# Fitting an antibody to the N-terminal region of an Acholeplasmataceae protein

A phenylalanine just inside the target's N terminus sat at the centre of this site, touched by both antibody chains and surrounded by aromatic and basic residues. The target was a cytosolic protein from an Acholeplasmataceae bacterium, possibly a single domain of it. Nothing was measured: every structure was modelled, and every effect on binding was a computational judgement of the modelled interface.

Target sequence: MMRFSDYFRNDFETSDNHYLPELRTRYYRCRNEAAMEQVLNVAKAENAKIRDVNDVHNEIFFETPKYSCIATVISPTLTETAVDFKVTTNKLLPMGAGRKIIMRLYEMLNQKLPFKGVGLYK

Starting antibody Fv: VH: EVHLVESGGALVKPGGSLKLSCAASGFTVSDYVMSWVRQTPDKRLEWVATISSGDGGTYYPDSVKGQFTISRDNAKNTLYLQMSSLKSEDTAMYYCSINDHGIGNYWGQGTSVTVSS VL: DVLMTQTPLSLPVSLGDQASISCKSSQSLVDDDGNVILEWYLQKPGQSPKLLVYKVSTRESGVPDRFSGSGSGTDFTLKISRVEAEDLGTYYCFQNKNGRPAFGGGTKLEIK

Predicted starting complex, target first:
């Protein structure tokens, strides 16, 4: 699955049809507000600075010294919520590290929210 | 269709400078990781530079670090290799290449650089 | 720091023969996630290199199934089950462990 280019990227994002299964959008059985709250708790667990919380577009921008992240929280139904991440690493981390960062962020969310599935809306 | 065309290869004297170009079509260069690879007269292949997608972090082997600079011009959809302080061991055919899960693997035809007195 | 040693340097064959090309690395190419970037390229005479196999054993689109890659750790093999004239040229292995890509020295597949 990983190709040469993946080891030289400093940005990674999730999507429903991502070619790397670990980077496919994750869905949770919760309301939008619950997922927004848990994304903020994940950012705090990462010792990140919250730079912006956009309630109109349901985006949370947070940063650590090593990376920045935009989390997007979209709810196709009232009780089904998708969380997407876009991570950009800086030179303090090796190239390709964004993949493992996203995997860690999702692992924390899975512990905090009722997981439903991945890549549900192709 | 994806197509890469290198240009700018020349005969140069030791210590000289040269800027190679790689004109791309069929994809947007800023969206992809791209590389320069050279082939020396003994047919060995050597990676010499990579530029990442997006904000364009650059990577080089120690053998050319500080000597070569990879860059791109997004408006012209063109990748560059700036070479300075050229030495005889830099004599090679220079290829640009892409190796990506989506569009696949492509190399240009190469451009020839000869460093000789 | 990873050295790639390709053998043989030259492999004379008759058309229809099986061919086997070896690539050995000085350290394991398996990363912490179990991923291996080991690729095989063919450069036909007068052409630029083309990818045949990636991730040890996955054929690139359009590559005939007579090509097969195998191996693990430090030892990797490309096999051609029935050599055709279009297969002649120089084969290179390629690795990218730790973001430091390197090619093997090449194996020239040529007619006896």
């Amino acid at each position: 699955m990983m190709r040469f280019s993946d080891y030289f990227r400093n940005d990674f994002e999730t999507s429903d049809n991502h070619y790397l299964p670990e980077l496919r959008t994750r869905y949770y059985r919760c309301r939008n507000e619950a997922a927004m709250e848990q994304v903020l708790n994940v950012a705090k667990a990462e010792n990140a600075k919250i730079r912006d919380v956009n309630d109109v577009h349901n985006e949370i921008f947070f940063e650590t010294p090593k990376y920045s992240c935009i989390a997007t929280v979209i709810s196709p139904t009232l009780t089904e919520t998708a969380v997407d991440f876009k991570v950009t690493t800086n030179k303090l981390l090796p190239m390709g590290a964004g993949r493992k960062i996203i995997m860690r962020l999702y692992e924390m969310l899975n512990q905090k929210l009722p997981f439903k599935g991945v890549g549900l809306y192709k | 269709e994806v197509h890469l065309v290198e240009s700018g290869g020349a005969l140069v004297k030791p210590g000289g400078s040269l800027k190679l170009s790689c004109a791309a079509s069929g994809f947007t260069v800023s969206d992809y990781v791209m590389s320069w690879v050279r082939q020396t007269p003994d047919k060995r292949l050597e990676w010499v530079a990579t530029i990442s997608s997006g904000d364009g972090g650059t990577y080089y082997p120690d053998s050319v670090k500080g000597q070569f600079t990879i860059s791109r011009d997004n408006a012209k959809n063109t990748l560059y290799l700036q070479m300075s302080s050229l030495k005889s061991e830099d004599t090679a055919m220079y290829y640009c290449s892409i190796n990506d899960h989506g569009i696949g693997n492509y190399w240009g035809q190469g451009t020839s650089v000869t460093v000789s007195s | 720091d990873v050295l790639m040693t390709q053998t043989p340097l030259s492999l004379p064959v008759s058309l229809g023969d099986q061919a086997s090309i070896s690539c050995k690395s000085s350290q394991s190419l398996v990363d912490d996630d179990g991923n291996v970037i080991l690729e095989w390229y063919l450069q036909k005479p007068g052409q630029s290199p083309k990818l045949l196999v990636y991730k040890v054993s996955t054929r690139e689109s359009g590559v005939p199934d007579r090509f097969s890659g195998s191996g693990s750790g430090t030892d990797f093999t490309l096999k051609i089950s029935r050599v055709e004239a279009e297969d002649l040229g120089t084969y290179y292995c390629f690795q990218n462990k730790n973001g430091r890509p390197a090619f093997g020295g090449g194996t020239k597949l040529e007619i006896k």

Numbering runs sequentially along each chain, and antibody residues are marked heavy or light.

In the starting model, that phenylalanine, target F4, lay against heavy N99 and light I37, F94, N96 and P101. Heavy V33, T50 and Y59 and light P101 met target F8, while light D33 formed salt bridges with target R99 and K100. This antibody was the first lead.

## Design 1

With heavy D55S + heavy N99D + light P101L, the binder ranked far below the current lead in predicted binding. Heavy D55 had hydrogen-bonded to target N10, heavy N99 had rested on target F4, and light P101 on target F4 and F8. The variant could not be placed reliably on the target, so no single mutation could be blamed. All were dropped.

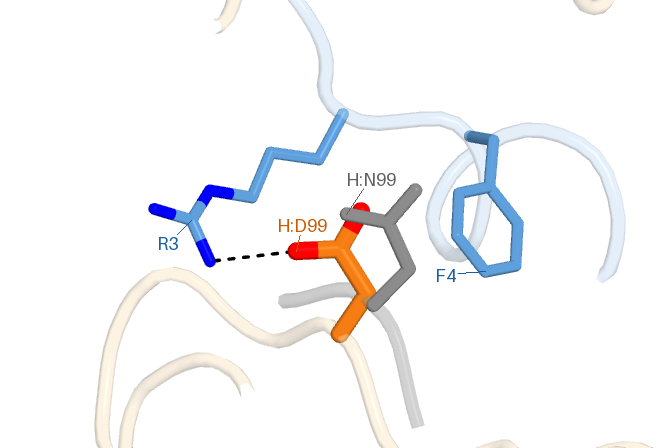
Heavy N99D near target R3 and F4, with the old side chain gray, the new one orange and target residues blue. Throughout, dashed lines are the polar contacts of just the one model drawn; the text goes by what most predictions agree on, which may be fewer bonds.

## Design 2

The heavy S53T variant was set against the current lead, and its predicted binding was superior. In CDR-H2, serine had only grazed target R9 and D11. Threonine packed against R9 and hydrogen-bonded to D11, and heavy V33 also reached R9. Threonine keeps the hydroxyl and adds a methyl group, which probably suited a spot offering both a carboxylate and the hydrocarbon stem of an arginine. This became the lead.

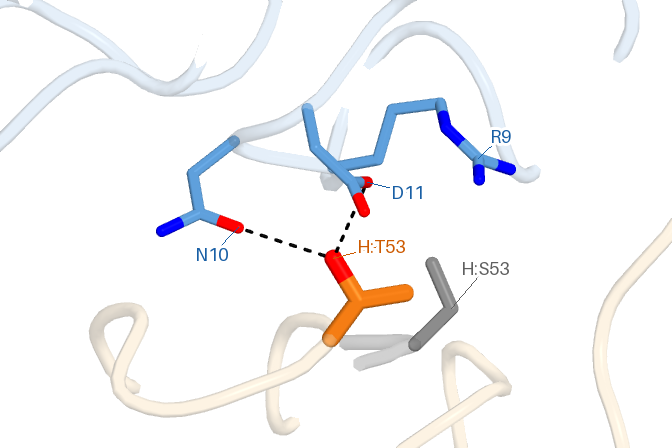
Heavy S53T beside target R9, N10 and D11.

## Design 3

The predicted affinity conferred by heavy N105V trailed that of the current lead. This CDR-H3 asparagine had no stable target contact, and valine merely brushed target R3. Heavy H101 gained contact with target Y19, and light Y54 with R3. However, heavy D100 lost its salt bridge to R3 and its backbone hydrogen bonds to target F4 and S5, suggesting an unfavorable loop shift in this background. The mutation was set aside.

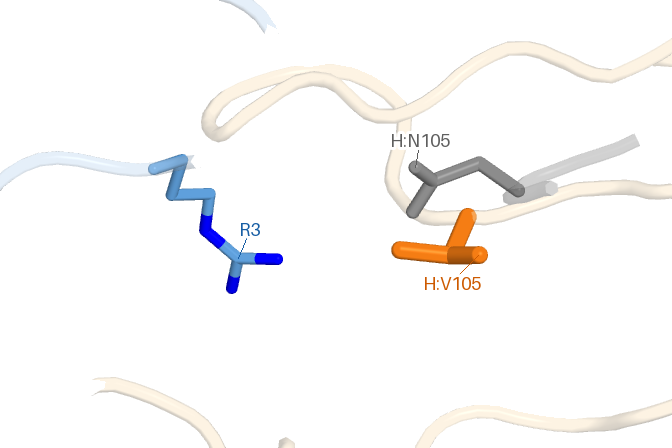
Heavy N105V near target R3.

## Design 4

With heavy G102N + light N35V + light I37Y + light F94D, the binder was expected to rank far below the current lead. Heavy G102 had skimmed target F4, light N35 had hydrogen-bonded to the target M2 backbone, light I37 had covered target R3, F4 and Y7, and light F94 had met F4. No dependable complex emerged. Crowding from tyrosine or a charge beside F4 were plausible causes, though neither was isolated. None was kept.

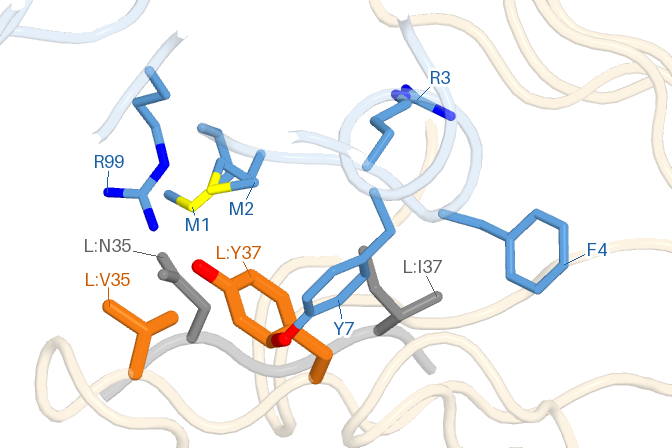
Light I37Y and N35V with target M1, M2, R3, F4, Y7 and R99.

## Design 5

The heavy D55S + heavy D100E + light L38F variant was compared with the current lead, and its computed binding was inferior. The longer acid at heavy 100 traded a salt bridge with target R3 for one with R9. It hydrogen-bonded to target S5 but gave up aspartate's backbone bonds, and heavy N99, H101 and I103 lost contacts with target F4. Heavy 55 lost a faint contact with target K91, while light 38 stayed out of the interface. The cause remained ambiguous, and the lead stood.

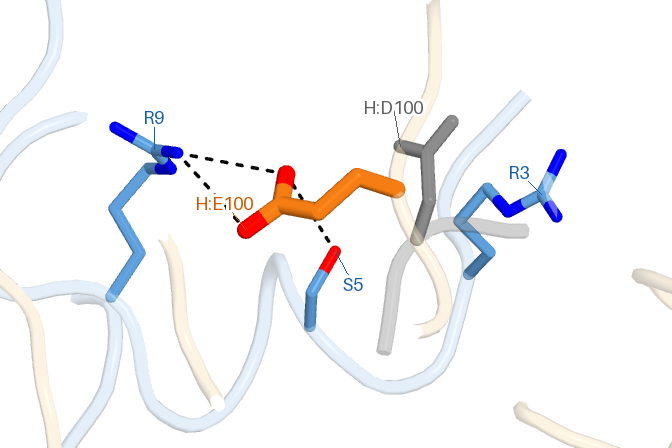
Heavy D100E with target R3, S5 and R9.

## Design 6

The modelled affinity conferred by light D32E roughly equalled that of the current lead. The CDR-L1 aspartate had lacked a consistent partner, whereas glutamate reached target K100 to form a salt bridge. Exposed ion pairs often add little because water competes for both charges, and light D33 already served this lysine. The mutation was not adopted here.

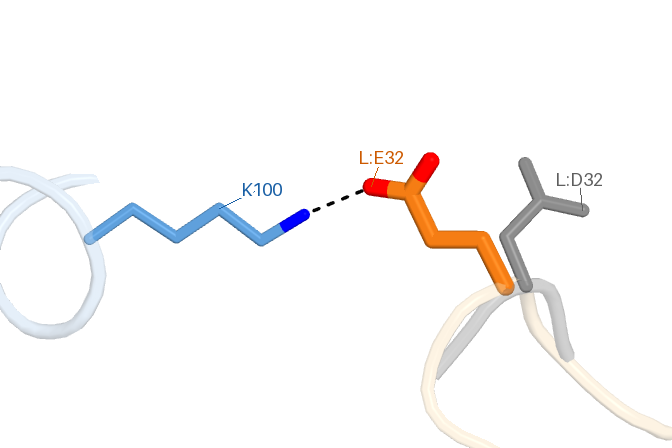
Light D32E next to target K100.

## Design 7

With heavy D55S alone, the binder fell far below the current lead in predicted binding. Aspartate had only brushed target N10 and K91. Serine held no lasting contact, and light N35 lost its hydrogen bond to the target M2 backbone. These small changes hardly explained so large a drop, although the acid might have shaped CDR-H2 or complemented nearby positive charge. This mutation could also have contributed to the losses in designs 1 and 5. Aspartate stayed.

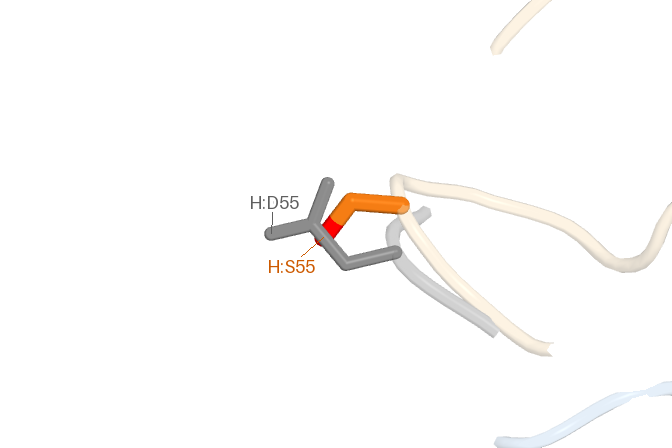
Heavy D55S, with no target residue near enough to be drawn.

## Design 8

The heavy D100E + heavy G102E + light N96L variant was set against the current lead, and its predicted binding came out superior. Light N96 in CDR-L3 had met only target F4, whereas leucine packed against F4, Y7 and F8, a natural setting for a hydrophobic side chain. Heavy E100 again switched from target R3 to R9 and bonded to S5, while heavy N99 picked up R3. Heavy 102 went from grazing F4 to having no regular partner.

Leucine offered an appealing explanation, but it was never tested alone. All three mutations entered the lead.

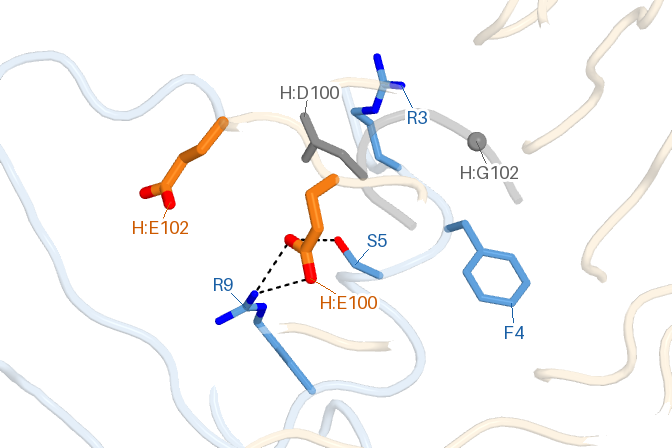
Heavy D100E and G102E with target R3, F4, S5 and R9.

## Design 9

The expected affinity conferred by heavy T58W was about level with that of the current lead. Threonine had made glancing contact with target M95, and tryptophan lay against target K91 instead. The large ring was tolerated, perhaps because this edge of CDR-H2 had room, but the added contact brought no clear benefit. Threonine was retained.

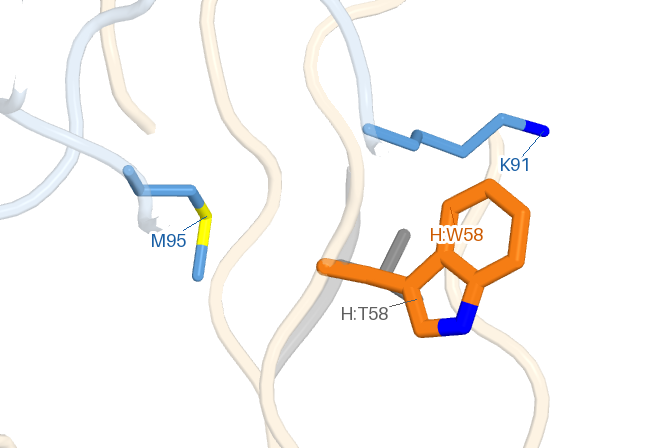
Heavy T58W near target K91 and M95.

## Design 10

With heavy T53V + heavy G57R + heavy G104V, the binder was predicted to rank far below the current lead. No trustworthy binding arrangement was found. Heavy T53 had hydrogen-bonded to target N10 and D11, which valine's similarly shaped side chain cannot do. Heavy G57 had lain close to target K91 and M95, and heavy G104 close to target R3. Replacing these glycines might have strained the loops or set arginine against lysine. The causes could not be separated, and all were discarded.

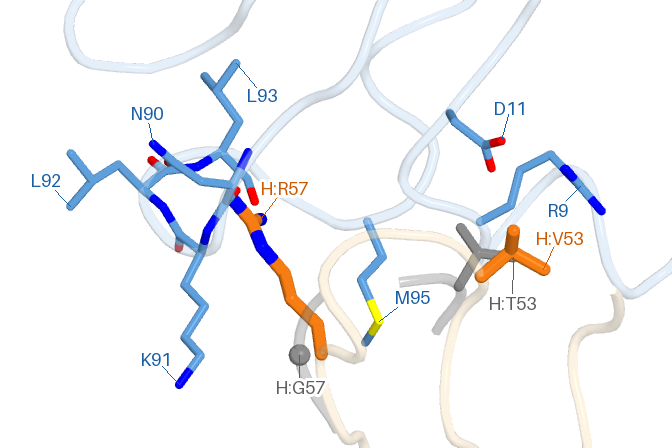
Heavy T53V and G57R laid onto the earlier design's pose, with target R9, D11, N90, K91, L92, L93 and M95.

## Design 11

The heavy H101Q variant was compared with the current lead, and its computed binding was essentially indistinguishable. Glutamine rested against target R3 and Y19 just as histidine had, though heavy V33 lost touch with target F4. The ring therefore seemed dispensable when a polar side chain of similar reach replaced it. Histidine stayed.

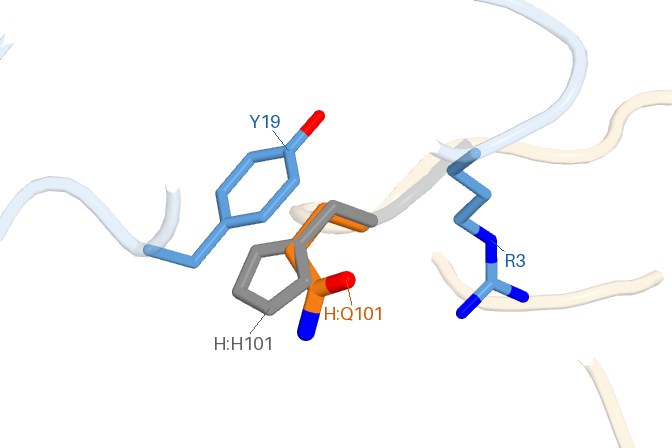
Heavy H101Q with target R3 and Y19.

## Design 12

The predicted affinity conferred by heavy Y32N + heavy D55H + heavy N99V + heavy E100Q lagged far behind that of the current lead. The modelling gave no convincing complex. Heavy Y32 had only skimmed target R9, but the other changes removed the acid at heavy 55, the amide that bonded to target R3 and the charge that paired with R9. Poorer complementarity to this basic surface was a reasonable but unproven explanation. The lead was unchanged.

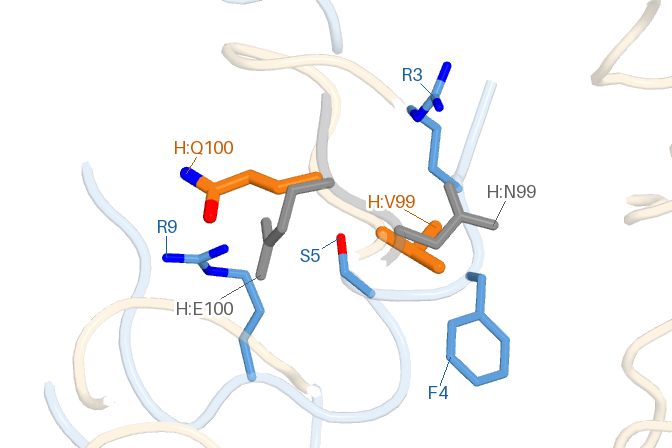
Heavy N99V and E100Q with target R3, F4, S5 and R9.

## Design 13

With heavy S52Q + heavy D55A + light G99W, the binder placed far below the current lead in modelled binding. Heavy S52 had hydrogen-bonded to the backbone of target F8 and N10, and glutamine kept only the F8 bond. Heavy T53 lost its packing on target R9 and its bond to the N10 backbone, while heavy A55 made no lasting contact.

Light W99 covered target F8, P94 and M95, where glycine had hardly reached F8. That extra packing apparently could not offset a disturbed CDR-H2, although losing heavy D55 might alone have explained the drop. None was carried forward.

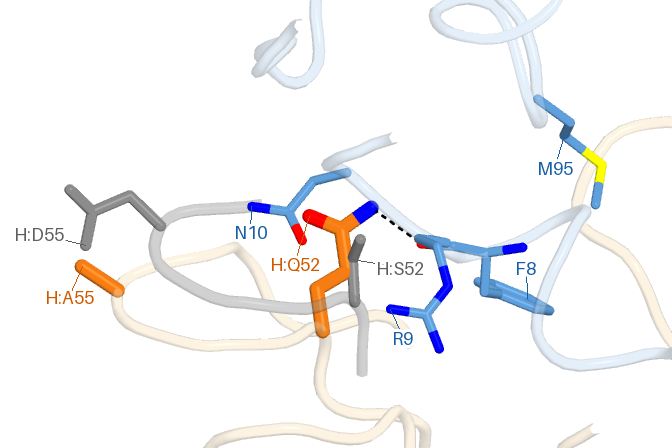
Heavy S52Q and D55A with target F8, R9, N10 and M95.

## Design 14

The heavy N99E + heavy N105V + light D32E + light L38F variant was set against the current lead, and its predicted binding was superior. Heavy E99 replaced asparagine's hydrogen bond to target R3 with a salt bridge, packed along R3, and kept the contacts with target F4 and S5. Light E32 again paired with target K100. As before, heavy 105 only brushed R3, and light 38 had no settled contact.

On earlier leads, heavy N105V alone had been unfavorable and light D32E neutral. That made heavy N99E a plausible driver, though it was not isolated. All four mutations joined the lead.

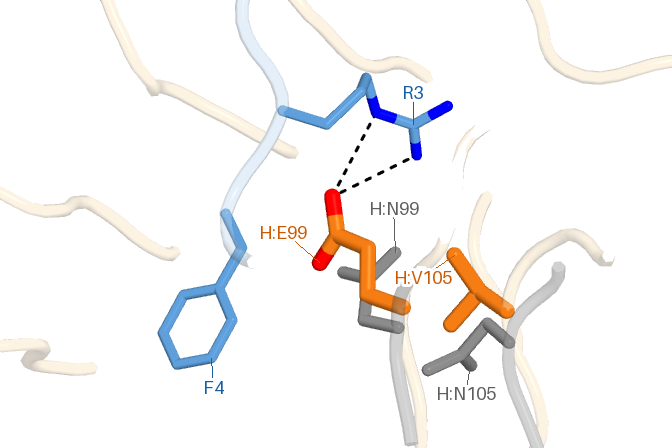
Heavy N99E and N105V with target R3 and F4.

## Design 15

The computed affinity conferred by heavy S35N + heavy T50V + heavy S52T + light F94I trailed that of the current lead. Heavy 35 still grazed target F4, heavy 50 still met target F8, and heavy T52 preserved serine's hydrogen bonds. Isoleucine at light 94, however, lost phenylalanine's contact with F4. This was the clearest suspect, and a new salt bridge from light E39 to target R3 evidently did not compensate. The set was rejected.

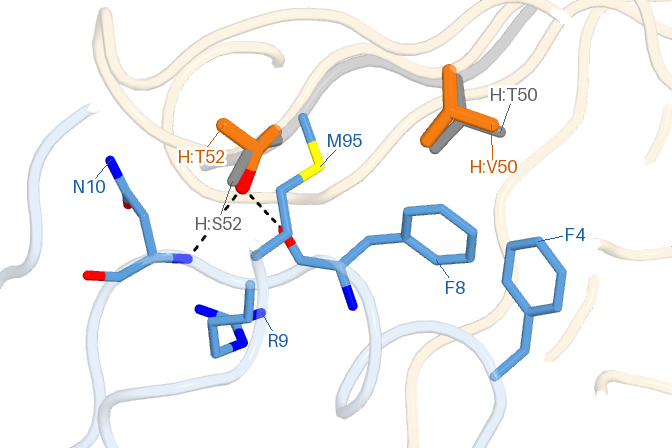
Heavy S52T and T50V with target F4, F8, R9, N10 and M95.

## What this target wanted from a binder

Design 14 was the best overall, with a confidently modelled interface and predicted binding far above the start. It carried heavy S53T + N99E + D100E + G102E + N105V and light D32E + L38F + N96L.

Final antibody Fv: VH: EVHLVESGGALVKPGGSLKLSCAASGFTVSDYVMSWVRQTPDKRLEWVATISTGDGGTYYPDSVKGQFTISRDNAKNTLYLQMSSLKSEDTAMYYCSIEEHEIGVYWGQGTSVTVSS VL: DVLMTQTPLSLPVSLGDQASISCKSSQSLVDEDGNVIFEWYLQKPGQSPKLLVYKVSTRESGVPDRFSGSGSGTDFTLKISRVEAEDLGTYYCFQLKNGRPAFGGGTKLEIK

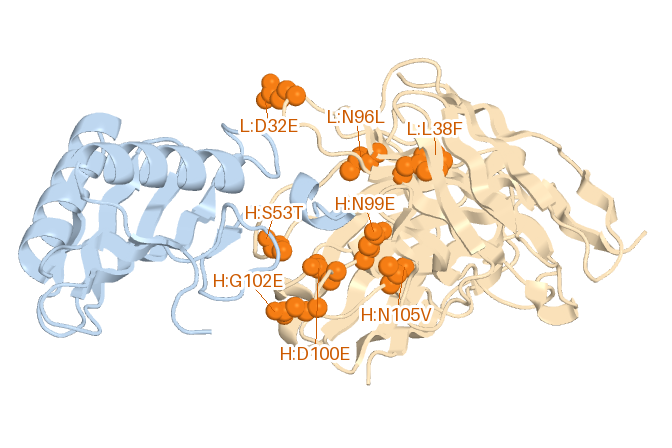
The whole final complex, with the target pale blue, the binder pale orange and side chains that differ from the start as orange spheres.

The predictions favored hydrophobic cover for target F4, Y7 and F8, supplied chiefly by light I37, F94, L96 and P101 and heavy V33 and Y59. Around that patch, they favored acids facing basic residues: heavy E99 at target R3, heavy E100 at R9, and light D33 at R99 and K100. Along target F8 to D11, small hydroxyl side chains at heavy 52 and 53 fitted well, and heavy S53T was the only mutation to improve predicted binding by itself.

The clearest change to avoid was losing heavy D55, despite its sparse contacts. With less certainty, the predictions also argued against removing the ring at light 94, enlarging heavy 52, or stripping polar groups from heavy 53 and 99. Extra peripheral contacts, from light E32 or heavy W58, brought no clear predicted gain on their own.